User: The target is a YafQ family toxin of a type II toxin-antitoxin system from Bacteroidota, and the binder is a nanobody.

Target: MYRLEYTTNFKKDLKTCKKRGLELHLLQRVIDILQETGTLPNQYRPHKLSGKFEGLWECHIKSDWLLIWQQNDTELVLIMTDTGTHADLY

Starting design: EVQLVESGGGLVQPGGSLRLSCAASGFTFSSFYMSWVRQAPGKGLEWVAVISSSGSSTDYVDSVKGRFTISRDNAKKSLYLQMNSLRAEDTAVYYCARITVLGWINPYAVDVRGQGTLVTVSS

Modelled complex:
Amino acid sequence: MYRLEYTTNFKKDLKTCKKRGLELHLLQRVIDILQETGTLPNQYRPHKLSGKFEGLWECHIKSDWLLIWQQNDTELVLIMTDTGTHADLY
Amino acid sequence: EVQLVESGGGLVQPGGSLRLSCAASGFTFSSFYMSWVRQAPGKGLEWVAVISSSGSSTDYVDSVKGRFTISRDNAKKSLYLQMNSLRAEDTAVYYCARITVLGWINPYAVDVRGQGTLVTVSS
Repeated sequence: MYRLEYTTNFKKDLKTCKKRGLELHLLQRVIDILQETGTLPNQYRPHKLSGKFEGLWECHIKSDWLLIWQQNDTELVLIMTDTGTHADLY
Repeated sequence: EVQLVESGGGLVQPGGSLRLSCAASGFTFSSFYMSWVRQAPGKGLEWVAVISSSGSSTDYVDSVKGRFTISRDNAKKSLYLQMNSLRAEDTAVYYCARITVLGWINPYAVDVRGQGTLVTVSS
């Protein structure tokens, strides 16, 4: 099981997601799965990022709802950095 | 079974101090952010303080900054709230809570909360 950490930016992003009417329980489900083993089923399409978010991971909670995080498999830490629509994050 | 049990509440005079404790069981305590929330008589739940999973980062509602200190002991699976310089407006039932993304936005949506411990600040 991974230790969860959240950035200040992630907290701001959660407020935006709530305002947009996004169902936060879906985000919680993805985080719970990720925390258990550090992996996600293919339906969430997890992948590493380049460019702006070089070295971070991204997945799709829904088709236009993204989660971005940093993962350290040596220390078993997940740092939630960003979440929201593609337009909000890019 | 996930359980949180609060203790340490009581009657104290204004300017006094109390230390609240919370015993956690049934989950990997060290993997989660933890929080104290409170409910004053006839009022809604209010977020009071939060602490990161390692204990390295804390935050507080403005009305308690400088007076309250949240801490944790991951080896003992325990959460604490040191309350100093207590005021009548701090009178409330205090709850220990495990933080999820839902509970961060709305204190009524915390996934696990204890039965609470009553703090009464009165002359």

How does this design sit on the toxin?

Expert: CDR1 and CDR2 lie along the target's N-terminus and its strand from R3 to Y6, with CDR1 also reaching Q35. CDR3 covers a helical surface, where the target's hydrophobic F10, L14, L24 and L27 sit beside K11, K15, K18, H25 and Q28. Numbering is sequential along each chain, not by an antibody scheme. All structures and outcomes here are computed, with no experimental confirmation.

User: Binder F32 in CDR1 rests against target M1 and Q35. Suppose F32T were present. Would the nanobody be predicted to bind more poorly?

Expert: Yes, far more poorly, and it has no reliable placement on the target. Threonine is probably too small to replace the ring's packing. The starting design remains the current lead.

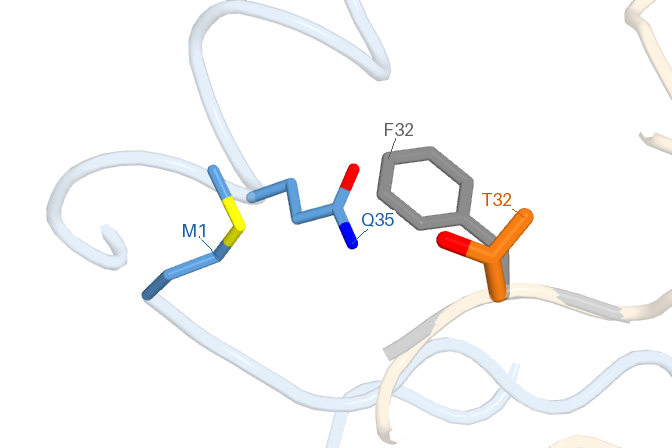
F32T laid onto the earlier design's pose near target M1 and Q35, with the old side chain gray, the new one orange and target residues blue. Each close-up shows one of several predicted models, with close polar atoms joined by dashes; the description keeps to bonds found in a majority of the models.

User: S54 in CDR2 grazes target R3 and E5, while I105 in CDR3 contacts target L14, K15, K18 and L24. Does S54F+I105V favour predicted binding or disfavour it?

Expert: It favours it, and both changes carry forward. F54 lies against target R3, and V105 keeps the old contacts except K15. An aromatic ring can pair well with arginine's flat, charged end, which may explain the gain, but neither change is tested alone.

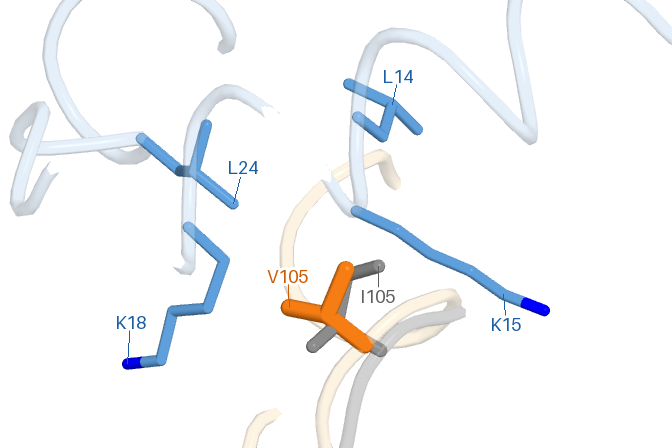
I105V with target L14, K15, K18 and L24.

User: In the current lead, W104 in CDR3 touches target K11 and L14. Is the W104F design expected to bind less or more avidly?

Expert: About equally, so W104 stays. F104 touches both residues plus target Y6. Elsewhere, V105 gains target K15 and binder L102 loses target H25. A single ring seems sufficient to cover this patch.

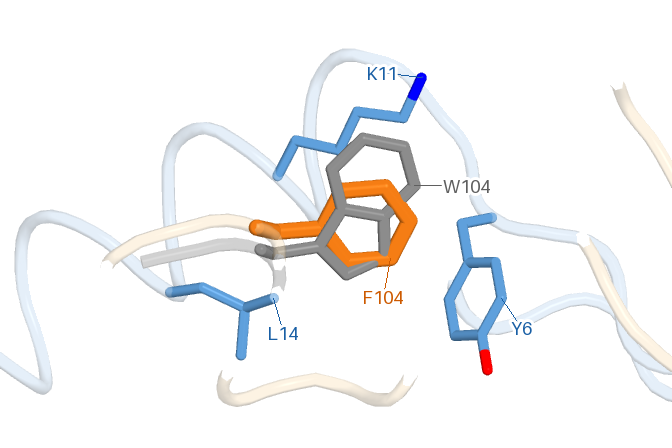
W104F with target Y6, K11 and L14.

User: Binder S31 in CDR1 touches target M1, and its backbone hydrogen-bonds to target Q35 and the backbone of L4. Classify predicted binding with S31P as increased, decreased or unchanged.

Expert: Greatly decreased, with no dependable bound structure. Proline lacks an amide hydrogen and restricts the backbone, so it likely disrupts the pairing with the target strand.

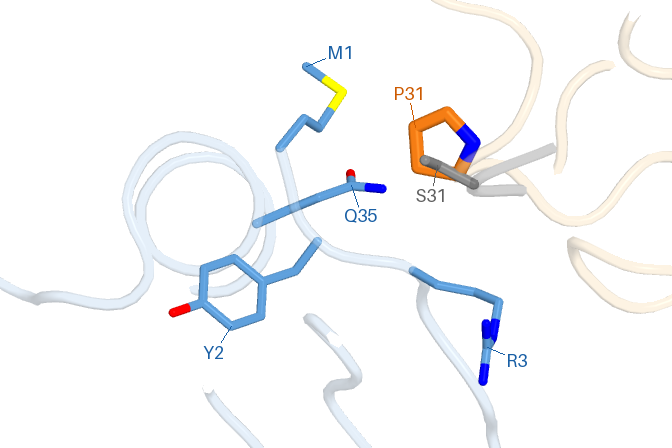
S31P with target M1, Y2, R3 and Q35.

User: S53 in CDR2 sits against target R3 and hydrogen-bonds to the backbone of target L4. Would S53R make a poorer binder in the predictions?

Expert: Yes, a much poorer one, whose position on the target is uncertain. Arginine is probably too long for this spot, and its charge may repel target R3.

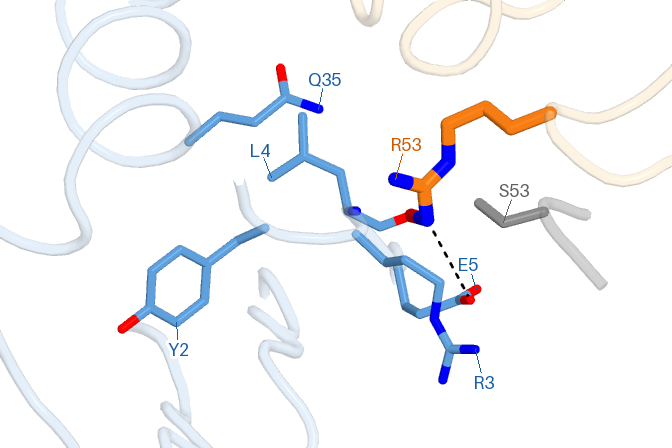
S53R with target Y2, R3, L4, E5 and Q35.

User: Does S53T, at that same serine beside target R3 and L4, favour or disfavour modelled binding?

Expert: It favours it, and T53 joins the current lead. The bond to target L4 gives way to hydrogen bonds and packing with both R3 and E5. Threonine keeps a hydroxyl and adds only a methyl, which plausibly fills space and orients the hydroxyl toward these charged partners.

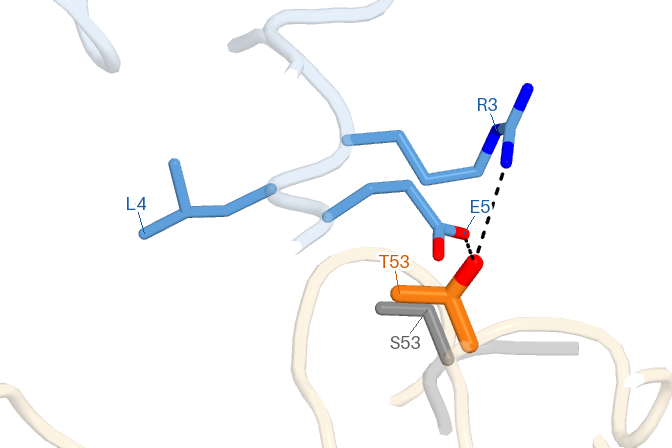
S53T with target R3, L4 and E5.

User: V101 in CDR3 nestles among target F10, L14, L27 and Q28, with a backbone hydrogen bond to Q28. V105 touches target L14, K18 and L24. Should we expect V101Y+V105W to bind less or more avidly?

Expert: Far less avidly in the prediction, which yields no convincing complex. Two large aromatics may overcrowd the helical surface, though their separate effects are unknown.

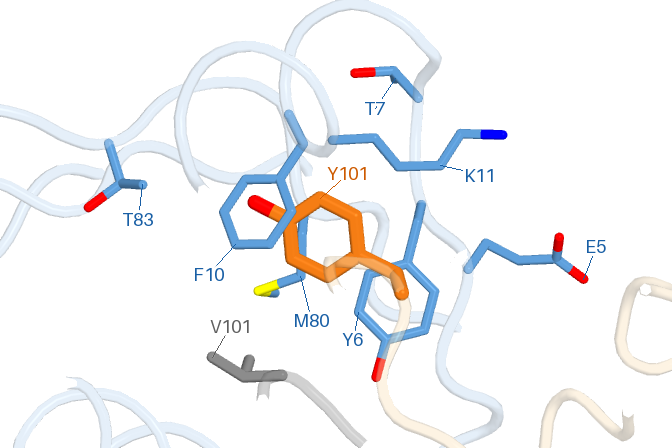
V101Y laid onto the earlier design's pose, with target residues including Y6, F10 and K11.

User: F32N replaces the ring lying against target M1 and Q35. Is computed binding increased, decreased or unchanged?

Expert: Sharply decreased, and no contacts can be assigned with confidence. Asparagine, like threonine, is smaller and more polar, suggesting that this position needs a broad nonpolar surface.

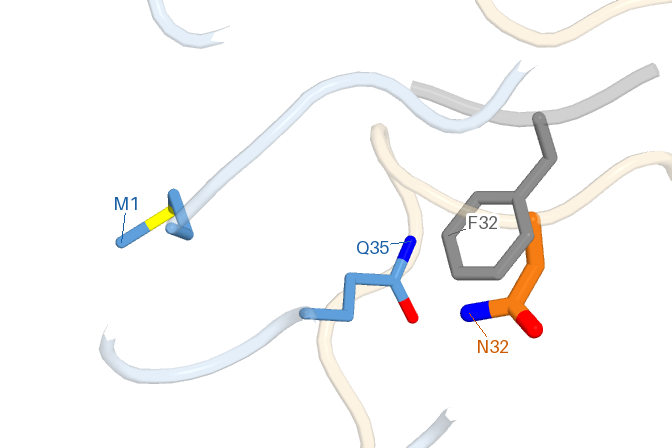
F32N with target M1 and Q35.

User: G103 in CDR3 has no consistent contact with the target. Suppose the design carries G103S. Is it a poorer predicted binder?

Expert: No, a better one, and S103 is kept. Serine makes no consistent contact either, so contacts do not explain the gain. It might steady the loop, being less flexible than glycine.

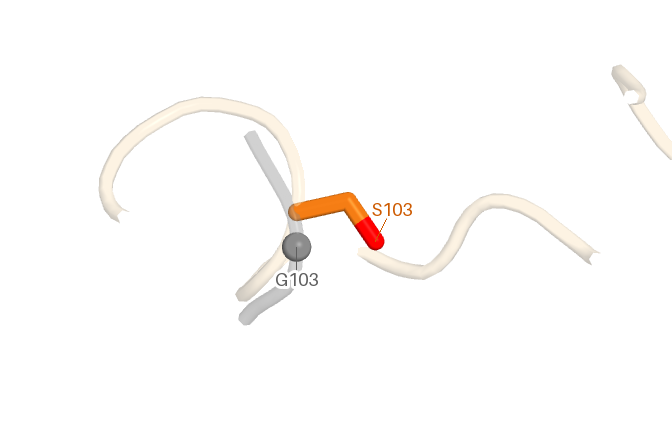
G103S, with no target residue close enough to draw.

User: Y33 in CDR1 lies against target E5 and Y6, hydrogen-bonding to E5 and the backbone of Y6. Do the predictions favour or disfavour Y33L?

Expert: They disfavour it, so Y33 stays. L33 still touches both residues but makes neither hydrogen bond. Losing those bonds likely outweighs a new backbone hydrogen bond from binder T53 to target E5.

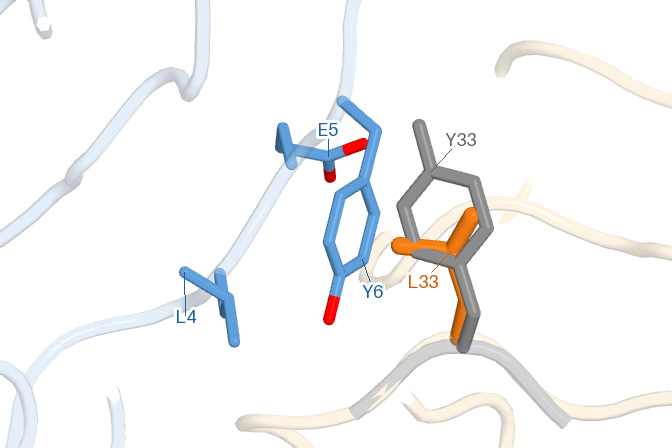
Y33L with target L4, E5 and Y6.

User: Y33A+V101A changes that tyrosine along with the valine, which now contacts target L14, L27 and Q28. Is modelled binding less or more avid than the current lead's?

Expert: Much less avid, with no trustworthy binding arrangement. Alanines presumably remove packing at both the strand and the helices, but this pair cannot show which loss matters more.

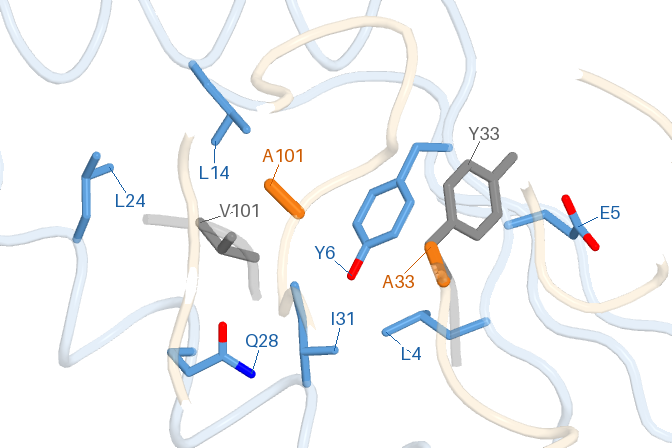
Y33A+V101A laid onto the earlier design's pose, with target residues including E5, Y6, L14 and Q28.

User: W104 now touches target Y6, K11 and L14. How would you classify predicted binding with W104Y?

Expert: Increased, and Y104 enters the current lead with the same three partners. Binder T100 gains target Q28, L102 gains target H25 and Q28, and V105 loses its packing against target K18. Since phenylalanine makes little difference in an earlier design, a smaller ring alone seems an incomplete explanation. The hydroxyl may suit this partly polar patch and let the loop settle differently.

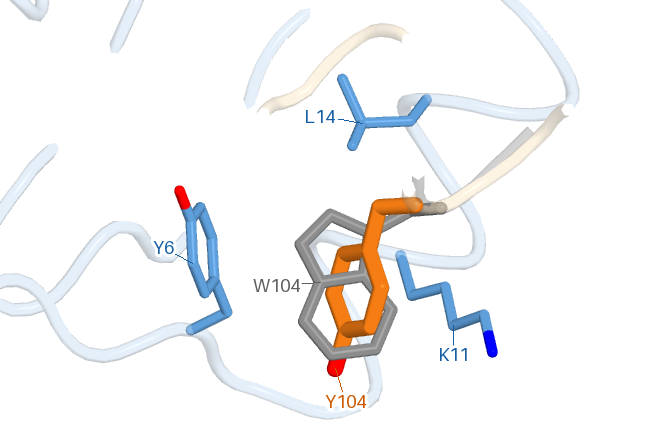
W104Y with target Y6, K11 and L14.

User: Suppose Y33A alone replaces the tyrosine bonded to target E5 and Y6. Would predicted binding be poorer?

Expert: Yes, far poorer, and the nanobody cannot be placed reliably even with V101 intact. Leucine's milder loss suggests that tyrosine's bulk matters as well as its hydrogen bonds.

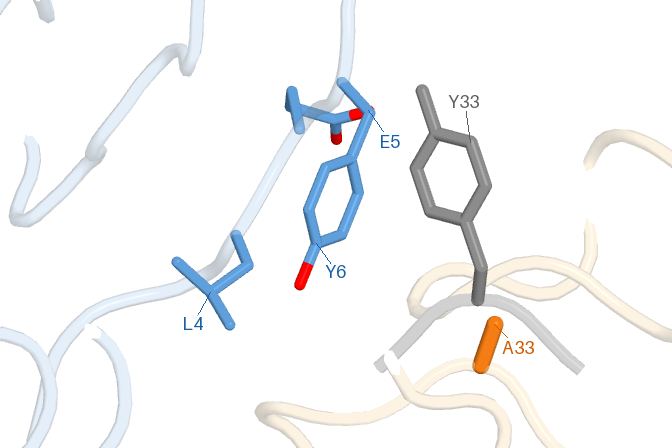
Y33A with target L4, E5 and Y6.

User: Binder S30 in CDR1 only brushes target R3. Does S30R favour or disfavour computed binding?

Expert: Neither, it seems, so S30 stays. R30 also makes only glancing contact with target R3, probably because it sits at the rim with room to point into solvent.

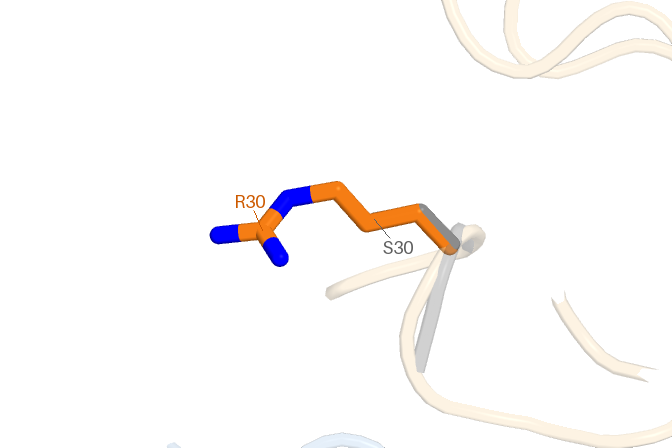
S30R, with no target residue close enough to draw.

User: T53 packs and hydrogen-bonds with target R3 and E5. Is the T53M design predicted to bind less or more avidly?

Expert: Far less avidly, with no well-defined position on the toxin. Methionine is longer and has no hydroxyl. Together with arginine's result, this points to a tight site suited to a small hydrogen-bonding residue.

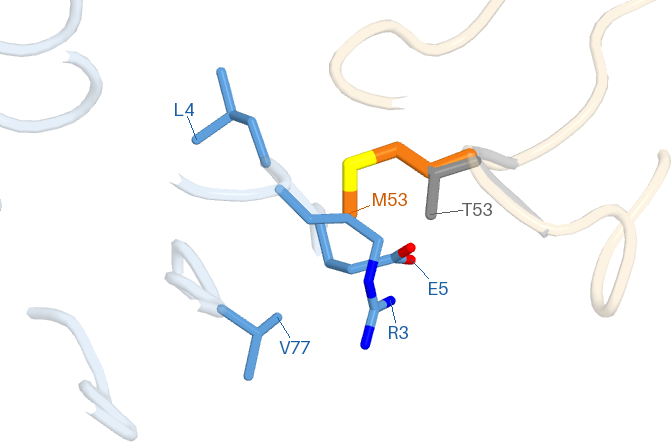
T53M laid onto the earlier design's pose, with target R3, L4, E5 and V77.

User: V101 sits among target F10, L14, L27 and Q28 in the current lead. Does V101L increase modelled binding, decrease it or leave it unchanged?

Expert: It decreases it greatly, leaving the bound structure in doubt. Leucine is also hydrophobic, but it is longer and branches farther from the backbone, so this pocket appears to select for shape.

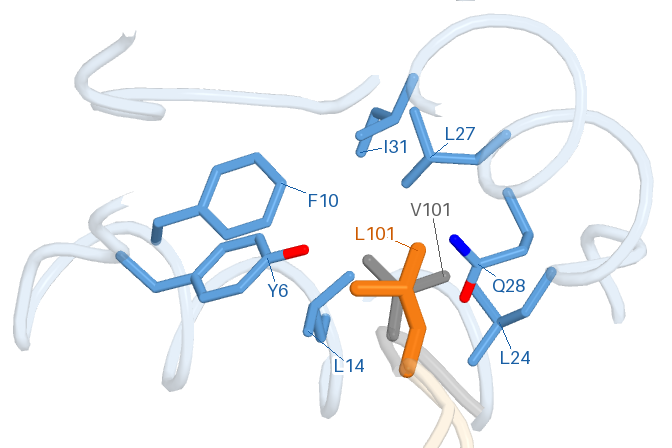
V101L with target residues including F10, L14, L27 and Q28.

User: Binder T28 in CDR1 now just skims target M1. With T28I, would the nanobody be expected to bind more poorly?

Expert: No, about as well as before, so the change is not kept. I28 rests against target M1 and V105 regains packing with target K18, but these contacts may be too exposed to add much.

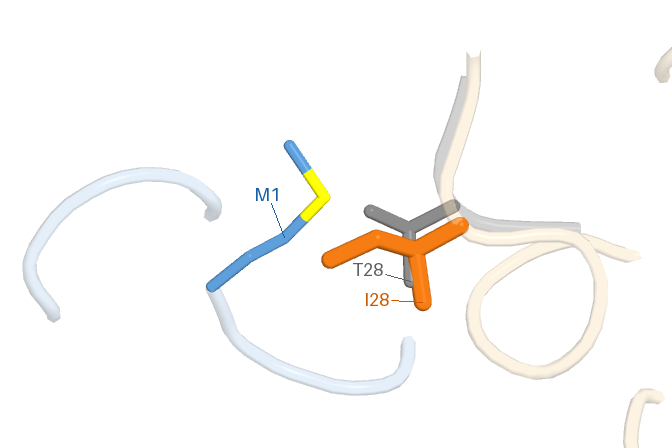
T28I with target M1.

User: Which design ranks highest overall?

Expert: The one carrying S53T+S54F+G103S+W104Y+I105V. It is predicted to bind far better than the starting design, with a confidently modelled interface.

Its sequence: EVQLVESGGGLVQPGGSLRLSCAASGFTFSSFYMSWVRQAPGKGLEWVAVISTFGSSTDYVDSVKGRFTISRDNAKKSLYLQMNSLRAEDTAVYYCARITVLSYVNPYAVDVRGQGTLVTVSS

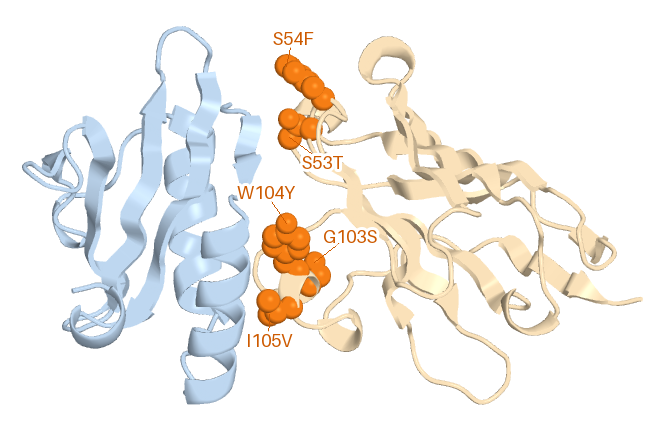
The whole final complex, with the target pale blue, the binder pale orange and side chains that differ from the start as orange spheres.

User: What does this target want from a binder?

Expert: Along the target's N-terminal strand, the predictions favour hydrogen bonds supported by close packing. Binder S31 pairs its backbone with target L4, the F32 ring covers target M1 and Q35, and Y33 offers both bulk and hydrogen bonds to target E5 and Y6. Position 53 suits a small hydroxyl-bearing residue, with threonine ahead of serine.

On the helices, they favour valine at binder position 101, nonpolar contact from L102 and V105, and tyrosine among the aromatics tried at 104. Serine is preferred to glycine at 103, despite making no consistent contact. F54 and V105 are supported only as a pair, while the changes tried at 28 and 30 matter little.

The predictions argue against proline at binder position 31, small polar residues at 32, loss of the tyrosine at 33, long side chains at 53 and even modest extra length at 101.